Fitting a minibinder to a cold shock domain

The target is a cold shock domain-containing protein from Pseudomonas: MNDLLQGRVAWFDTDQAFGCILGANGVSFLLQGRHLLDPGTPPCRGQVYQFKPVYRKNAWWALQASPLLPLPDELTVGVPDDHPN

The starting minibinder is: SEIEEGPRILLRAMKAGKSEAELQKLADKLIAETSSPETKSVLRTTFNGFVAIMEGEEEEEEEEN

The predicted pose of the binder on its target:
């Protein structure tokens, strides 16, 4: 089993496929798009991610990163903007 | 939020072709301008990541193999 950590996305730029996660322990982790488990769903600031921490090239990196708390409204494909509430 | 603003500035500078030395100076300035330990940490990590990417370009084919 991998030792996984959790953190919140501090920022992510879809054009460069590069960003940063602020871990719950206060350590920042670099995030690359190719290291996302689902690269078709770009990270958004504030989302909680789970990842495998790897230290290389004098920096921490977030590998195999995936969201833990996806936004319910993000999956509105096929649902009209009308909210019945 | 200030935590994403500094890294965005650094990223724009890197996209514009700034050198590592120029990025270092910009990162140091942004770090000095914030009192947030979290923002400082993110800025330092962002700069280190840019350096690592730039230093690892000649070994990029190893990652794709």
């Amino acid at each position: 089993m991998n030792d996984l950590l959790q953190g919140r996305v501090a920022w992510f730029d879809t054009d460069q496929a590069f960003g940063c996660i602020l871990g719950a322990n206060g350590v920042s982790f670099l995030l690359q798009g190719r290291h996302l488990l689902d690269p078709g769903t770009p990270p958004c600031r504030g989302q909680v991610y789970q990842f495998k921490p790897v230290y290389r090239k004098n920096a921490w990196w977030a590998l195999q990163a995936s969201p833990l708390l996806p936004l319910p409204d993000e999956l509105t494909v096929g649902v009209p903007d009308d909210h019945p509430n | 939020s200030e935590i994403e603003e500094g890294p965005r500035i650094l990223l724009r500078a890197m996209k514009a072709g700034k050198s590592e030395a120029e990025l270092q100076k910009l990162a140091d300035k942004l770090i000095a301008e914030t009192s947030s330990p979290e923002t400082k940490s993110v800025l330092r990590t962002t700069f280190n990541g840019f350096v690592a990417i730039m230093e690892g370009e000649e070994e990029e084919e190893e990652e794709e193999n």

All structures and binding outcomes here are computed, and none is measured.

The binder sits mainly against the target's strands. From helix 1, Pro7 rests on target Trp11, while Glu4 and Lys15 form salt bridges with target Arg45 and Asp13. From helix 3, Ser41, Val42 and Thr45 meet target Ser28, and Phe50 and Ile53 cover target Phe18. A glutamate-rich tail follows. Each design makes its swaps in the best binder so far, called the parent sequence.

Design 1. Consider Pro7Leu, Met14Thr and Ile53Leu. Together they are predicted to hurt binding. The leucines keep the contacts with target Trp11 and Phe18, and position 14 stays unengaged. Binder Ile3 leaves target Ala10, but little else explains the decline. The parent sequence stands.

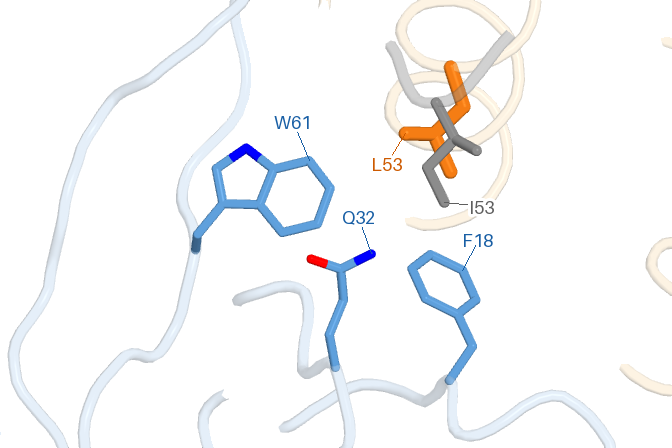
Ile53Leu is shown with the old side chain in gray, the new in orange, and target Phe18, Gln32 and Trp61 in blue. These views use one predicted model apiece and draw its polar contacts as dashes; a bond that most other predictions lack is treated as absent in the text.

Design 2. The outcome of Glu59Pro is a predicted gain in binding. This tail glutamate has no steady partner, whereas proline nestles against target Arg56, Trp61 and Leu63 and makes a backbone hydrogen bond to target Arg34. Nearby, binder Glu55 and Glu57 also gain contacts. The rigid, nonpolar ring probably suits this patch and steadies the tail. The swap is kept.

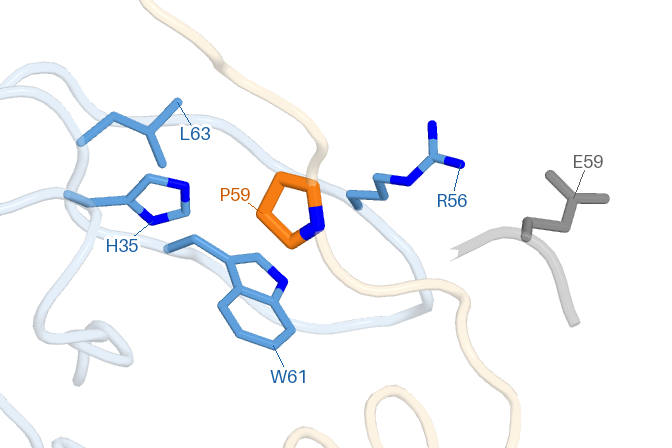
Glu59Pro near target His35, Arg56, Trp61 and Leu63, with the old binder overlaid on the new pose.

Design 3. Pro7Ser, Ser41Asp, Thr45Gln and Glu58Ala count as a losing set for predicted binding. Ser7 adds a hydrogen bond to target Trp11, Gln45 adds one to the backbone of target Trp60, and Asp41 shifts one from the backbone of target Gly26 to that of Ser28. Ala58 gives up a salt bridge to target Arg34. No single swap can be blamed, and none is kept.

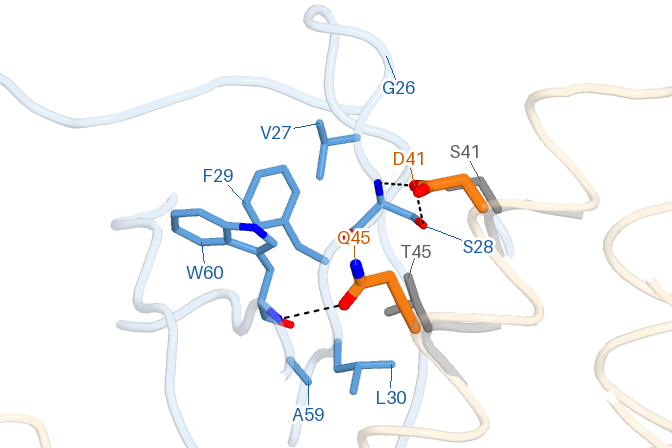
Thr45Gln and Ser41Asp near target Gly26, Ser28, Leu30 and Trp60.

Design 4. For Glu64Asn, predicted binding is essentially unchanged from the parent sequence. Near the tail's tip, an unengaged glutamate becomes an asparagine touching target Gln64. That contact alone seems to add little, and the swap is set aside.

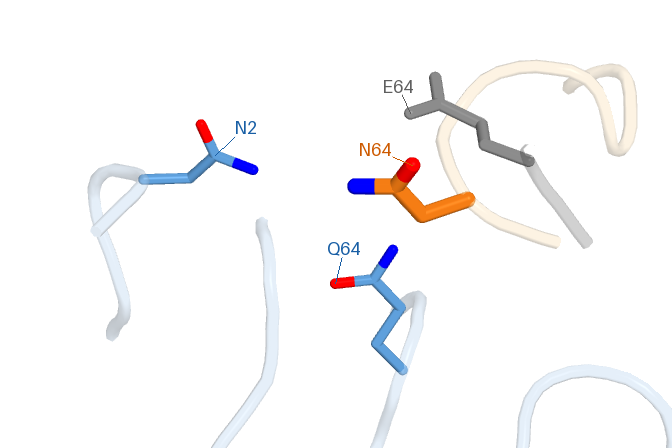
Glu64Asn near target Asn2 and Gln64.

Design 5. Consider Ile3Val, Glu38Gly, Glu55Leu and Glu57Ile. They are predicted to hurt binding badly. The smaller Val3 and Gly38 only graze target Ala10 and Leu22, while Leu55 and Ile57 forfeit salt bridges to target Lys57 and Arg56. Thinner packing and lost charge pairing may both contribute. The parent sequence stands.

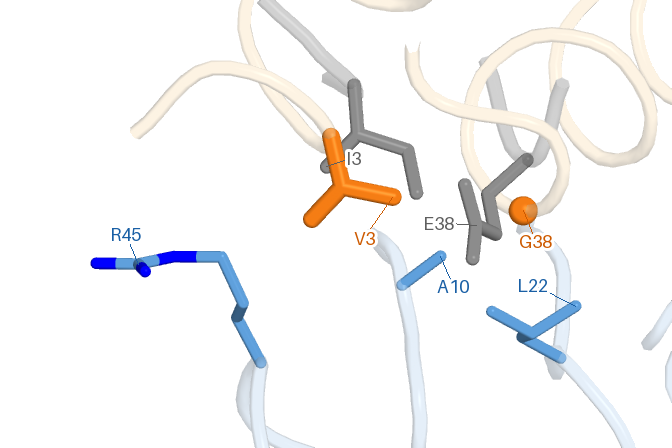
Ile3Val and Glu38Gly near target Ala10, Leu22 and Arg45.

Design 6. The outcome of Lys15Arg is no real change in modelled binding. Either long, positive side chain leans from helix 1 onto target Gln16, which may make them interchangeable. Binder Glu58 gains a hydrogen bond to target Gln32 without evident benefit. The swap is not kept.

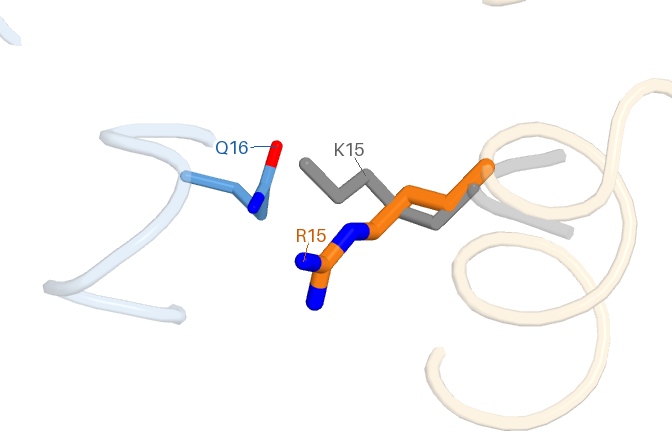
Lys15Arg beside target Gln16.

Design 7. Val42Ile, Ala52Gly, Glu58Gln and Glu61Ile make a losing combination for predicted binding. Ile42 keeps valine's contacts, but Gly52 surrenders most of the packing against target Lys57 and Trp61. In the tail, Gln58 trades target Arg34 and Trp61 for Gln32, and Ile61 trades target Leu63 and Gln64 for His35. Poorer cover of target Trp61 is one possible cause. The parent sequence stands.

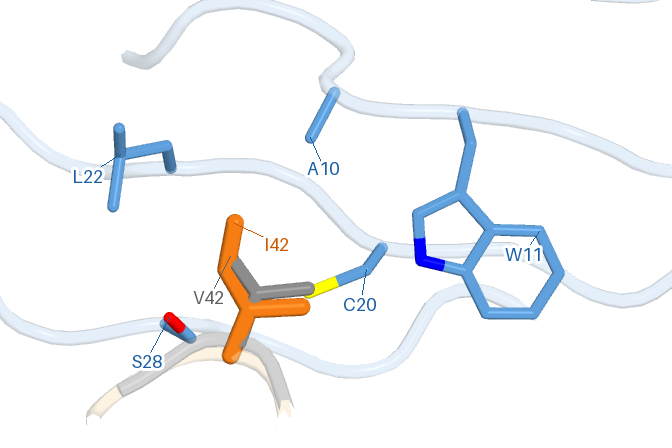
Val42Ile near target Cys20, Leu22 and Ser28.

Design 8. For Pro7Ser, Gly49His and Ala52Phe, predicted binding is far weaker than with the parent sequence. No reliable pose emerges, so the new contacts are unknown. The small Gly49 and Ala52 of helix 3 lie by target Trp61, suggesting that bulky rings may not fit there. All three swaps are dropped.

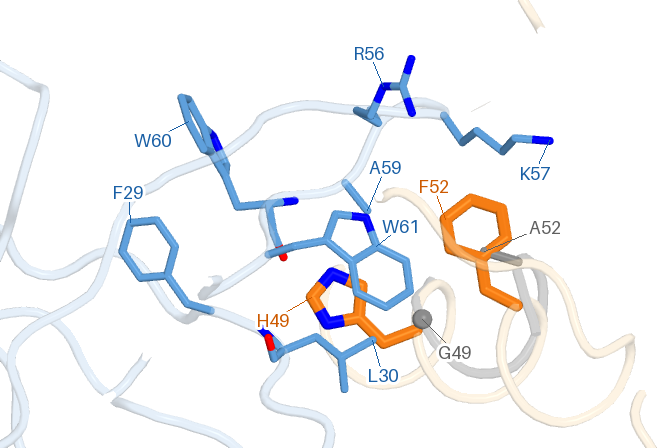
Gly49His and Ala52Phe with target Leu30, Lys57 and Trp61.

Design 9. Consider Thr45Leu with Pro59Ser. The pair is predicted to hurt binding severely, and again the binder's placement is uncertain. One swap changes the residue lying on target Ser28 and Leu30, and the other removes the ring seated on target Trp61. Either could be responsible, and neither is kept.

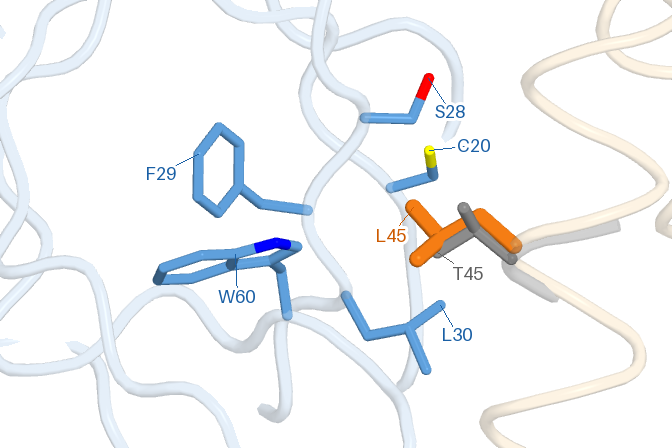
Thr45Leu with target Ser28, Leu30 and Trp60.

Design 10. The outcome of Lys15Arg, Glu60Ser and Glu64Asn is a gain in computed binding. Arg15 stays on target Gln16. Where Glu60 only brushes target Arg34, Ser60 makes a backbone hydrogen bond to target His35. Asn64 also meets that histidine and bonds to the backbone of target Gln64. Since the other two swaps are each neutral alone, Ser60 probably makes the difference, perhaps together with Asn64. All three are kept.

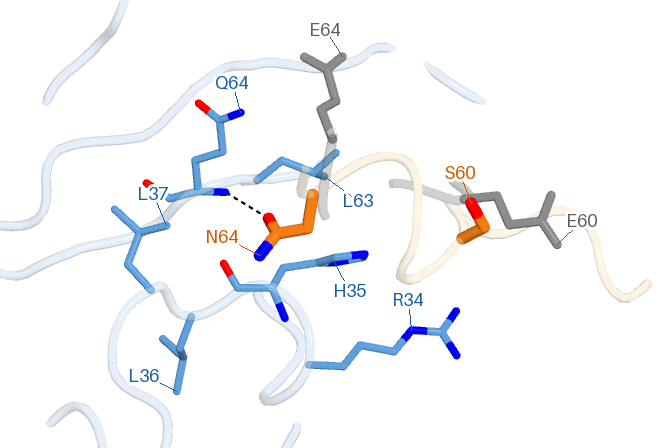
Glu64Asn and Glu60Ser near target Arg34, His35 and Gln64, with the old binder overlaid on the new pose.

Design 11. Asn64Ser counts as a losing swap for predicted binding. Serine still touches target Gln64 but loses the hydrogen bond to its backbone and the contact with target His35. Binder Ser60 lets go of that histidine too. Asparagine's longer amide appears to hold this stretch in place, so it stays.

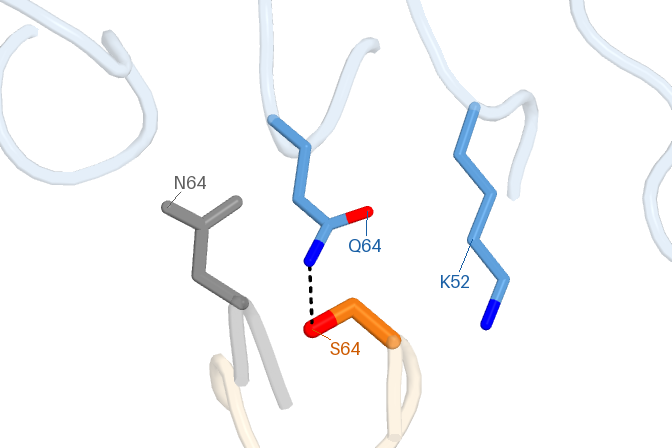
Asn64Ser near target Lys52 and Gln64, with the old binder overlaid on the new pose.

Design 12. For Gln24Arg with Glu58Ala, predicted binding improves on the parent sequence. Position 24, in helix 2, has no steady partner before or after. Ala58 keeps target Trp61 but loses the salt bridge to target Arg34, which binder Glu61 now touches. These contacts do not clearly explain the gain, though they suggest the bridge is dispensable. Both swaps are kept.

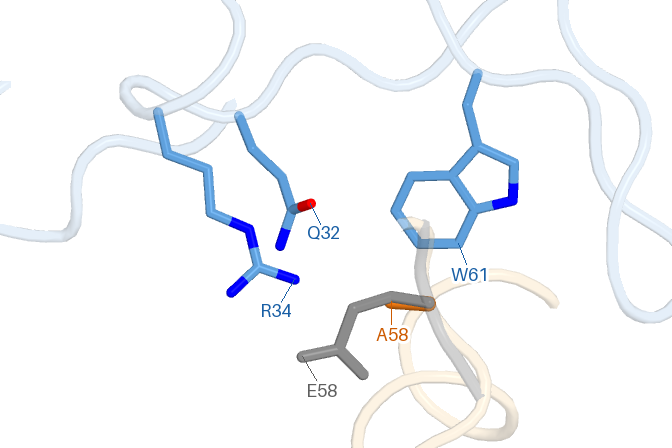
Glu58Ala near target Gln32, Arg34 and Trp61.

Design 13. Consider Pro7Ser, Glu38Leu, Thr45Gln and Phe50Leu. They are predicted to help binding. Ser7 and Leu50 retain target Trp11 and Phe18, while Leu38 moves from target Leu22 to Gly26. Where threonine only packs, the longer Gln45 hydrogen-bonds to the target backbone at Ser28 and Trp60, perhaps offsetting bonds lost by binder Ser41. Yet Ser7 and Gln45 also appear in design 3, so their company matters. All four are kept.

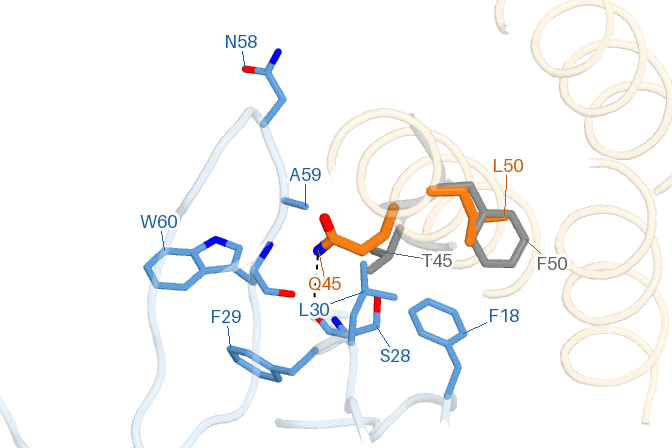
Thr45Gln and Phe50Leu near target Phe18, Ser28, Leu30 and Trp60.

Design 14. The outcome of Ser7Pro, Lys18Phe and Gln45Asn is no real change in predicted binding. Pro7 keeps target Trp11, and binder loop position 18 remains unengaged. Asn45 packs less widely than glutamine but preserves the bonds to the target backbone, suggesting that either amide serves. The parent sequence stands.

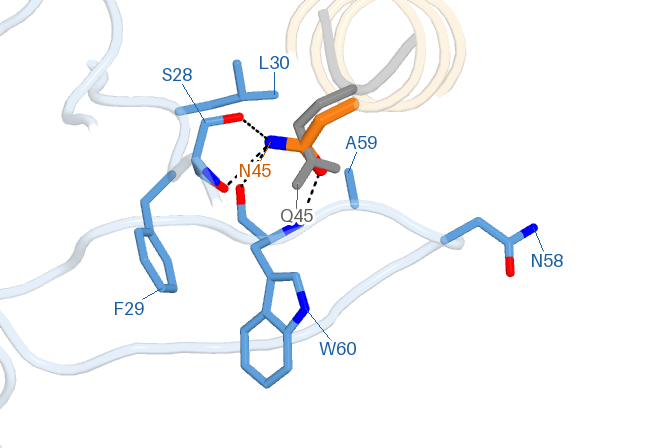
Gln45Asn near target Ser28, Ala59 and Trp60.

Design 15. Lys18Tyr, Glu61Ala, Glu62Ala and Asn64Glu lose heavily in predicted binding. Positions 18 and 62 remain without steady partners, and Ala61 keeps target Arg34. The visible change is at the tip, where Glu64 loses target His35 and neither it nor binder Asn65 hydrogen-bonds to target Gln64. This echoes design 11, although the other swaps may contribute. None is kept.

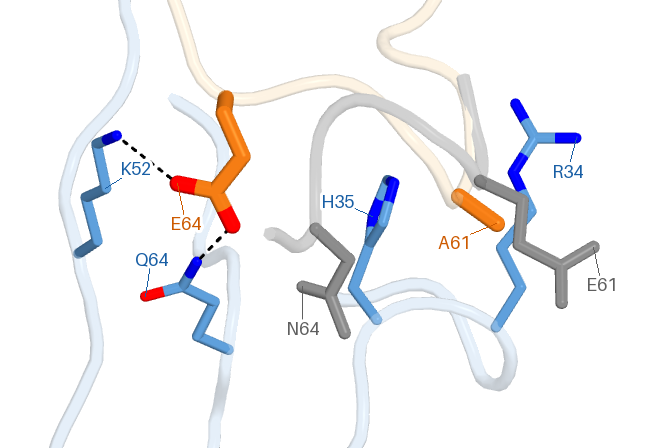
Asn64Glu and Glu61Ala near target Arg34, His35 and Gln64, with the old binder overlaid on the new pose.

Design 16. For Arg15Lys, Pro59Glu and Asn64Glu, predicted binding falls far below that of the parent sequence. Lys15 keeps target Gln16, but Glu59 merely skims target Lys57, Glu64 disengages, and binder Ala58 leaves target Trp61. The tail appears to lose both anchors, and the swaps are dropped.

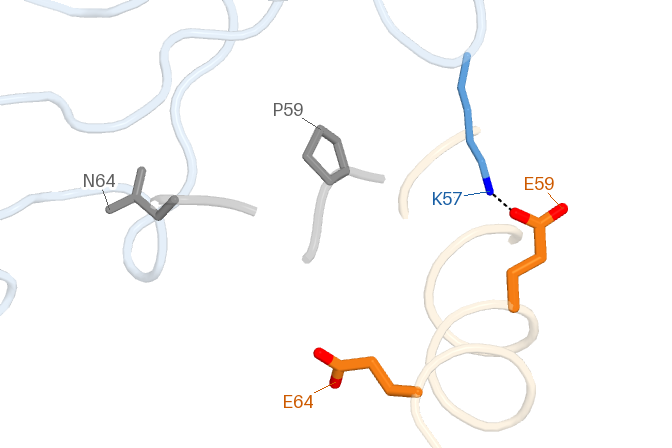
Pro59Glu and Asn64Glu with target Lys57, the old binder overlaid on the new pose.

The best overall is design 13, which is predicted to bind far better than the start and has a confidently modelled interface. It carries Pro7Ser, Lys15Arg, Gln24Arg, Glu38Leu, Thr45Gln, Phe50Leu, Glu58Ala, Glu59Pro, Glu60Ser and Glu64Asn.

Its sequence is: SEIEEGSRILLRAMRAGKSEAELRKLADKLIAETSSPLTKSVLRQTFNGLVAIMEGEAPSEEENN

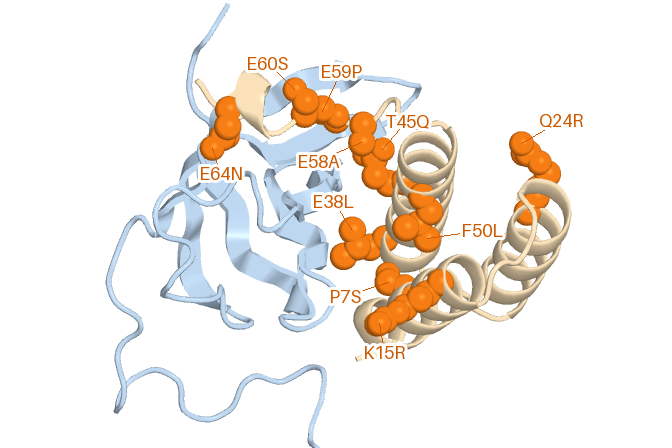
The final complex, with the target pale blue, the binder pale orange, and side chains that differ from the start as orange spheres.

The predictions favor a binder that covers the target's aromatic residues and fastens its own tail alongside. In the tail, they favor proline at 59 against target Arg56, Trp61 and Leu63, with serine at 60 and asparagine at 64 engaging target His35 and Gln64. On helix 3, an amide at 45 can bridge the target backbone at Ser28 and Trp60, while nonpolar side chains at 50 and 53 cover target Phe18. On helix 1, either serine or proline at 7 suits target Trp11.

The predictions argue against glutamate at 59 and, once Ser60 is present, serine or glutamate at 64. More tentatively, since these swaps come only in groups, they discourage bulky rings at 49 and 52, leucine at 45, glycine at 38 or 52, and nonpolar replacements for the glutamates at 55 and 57.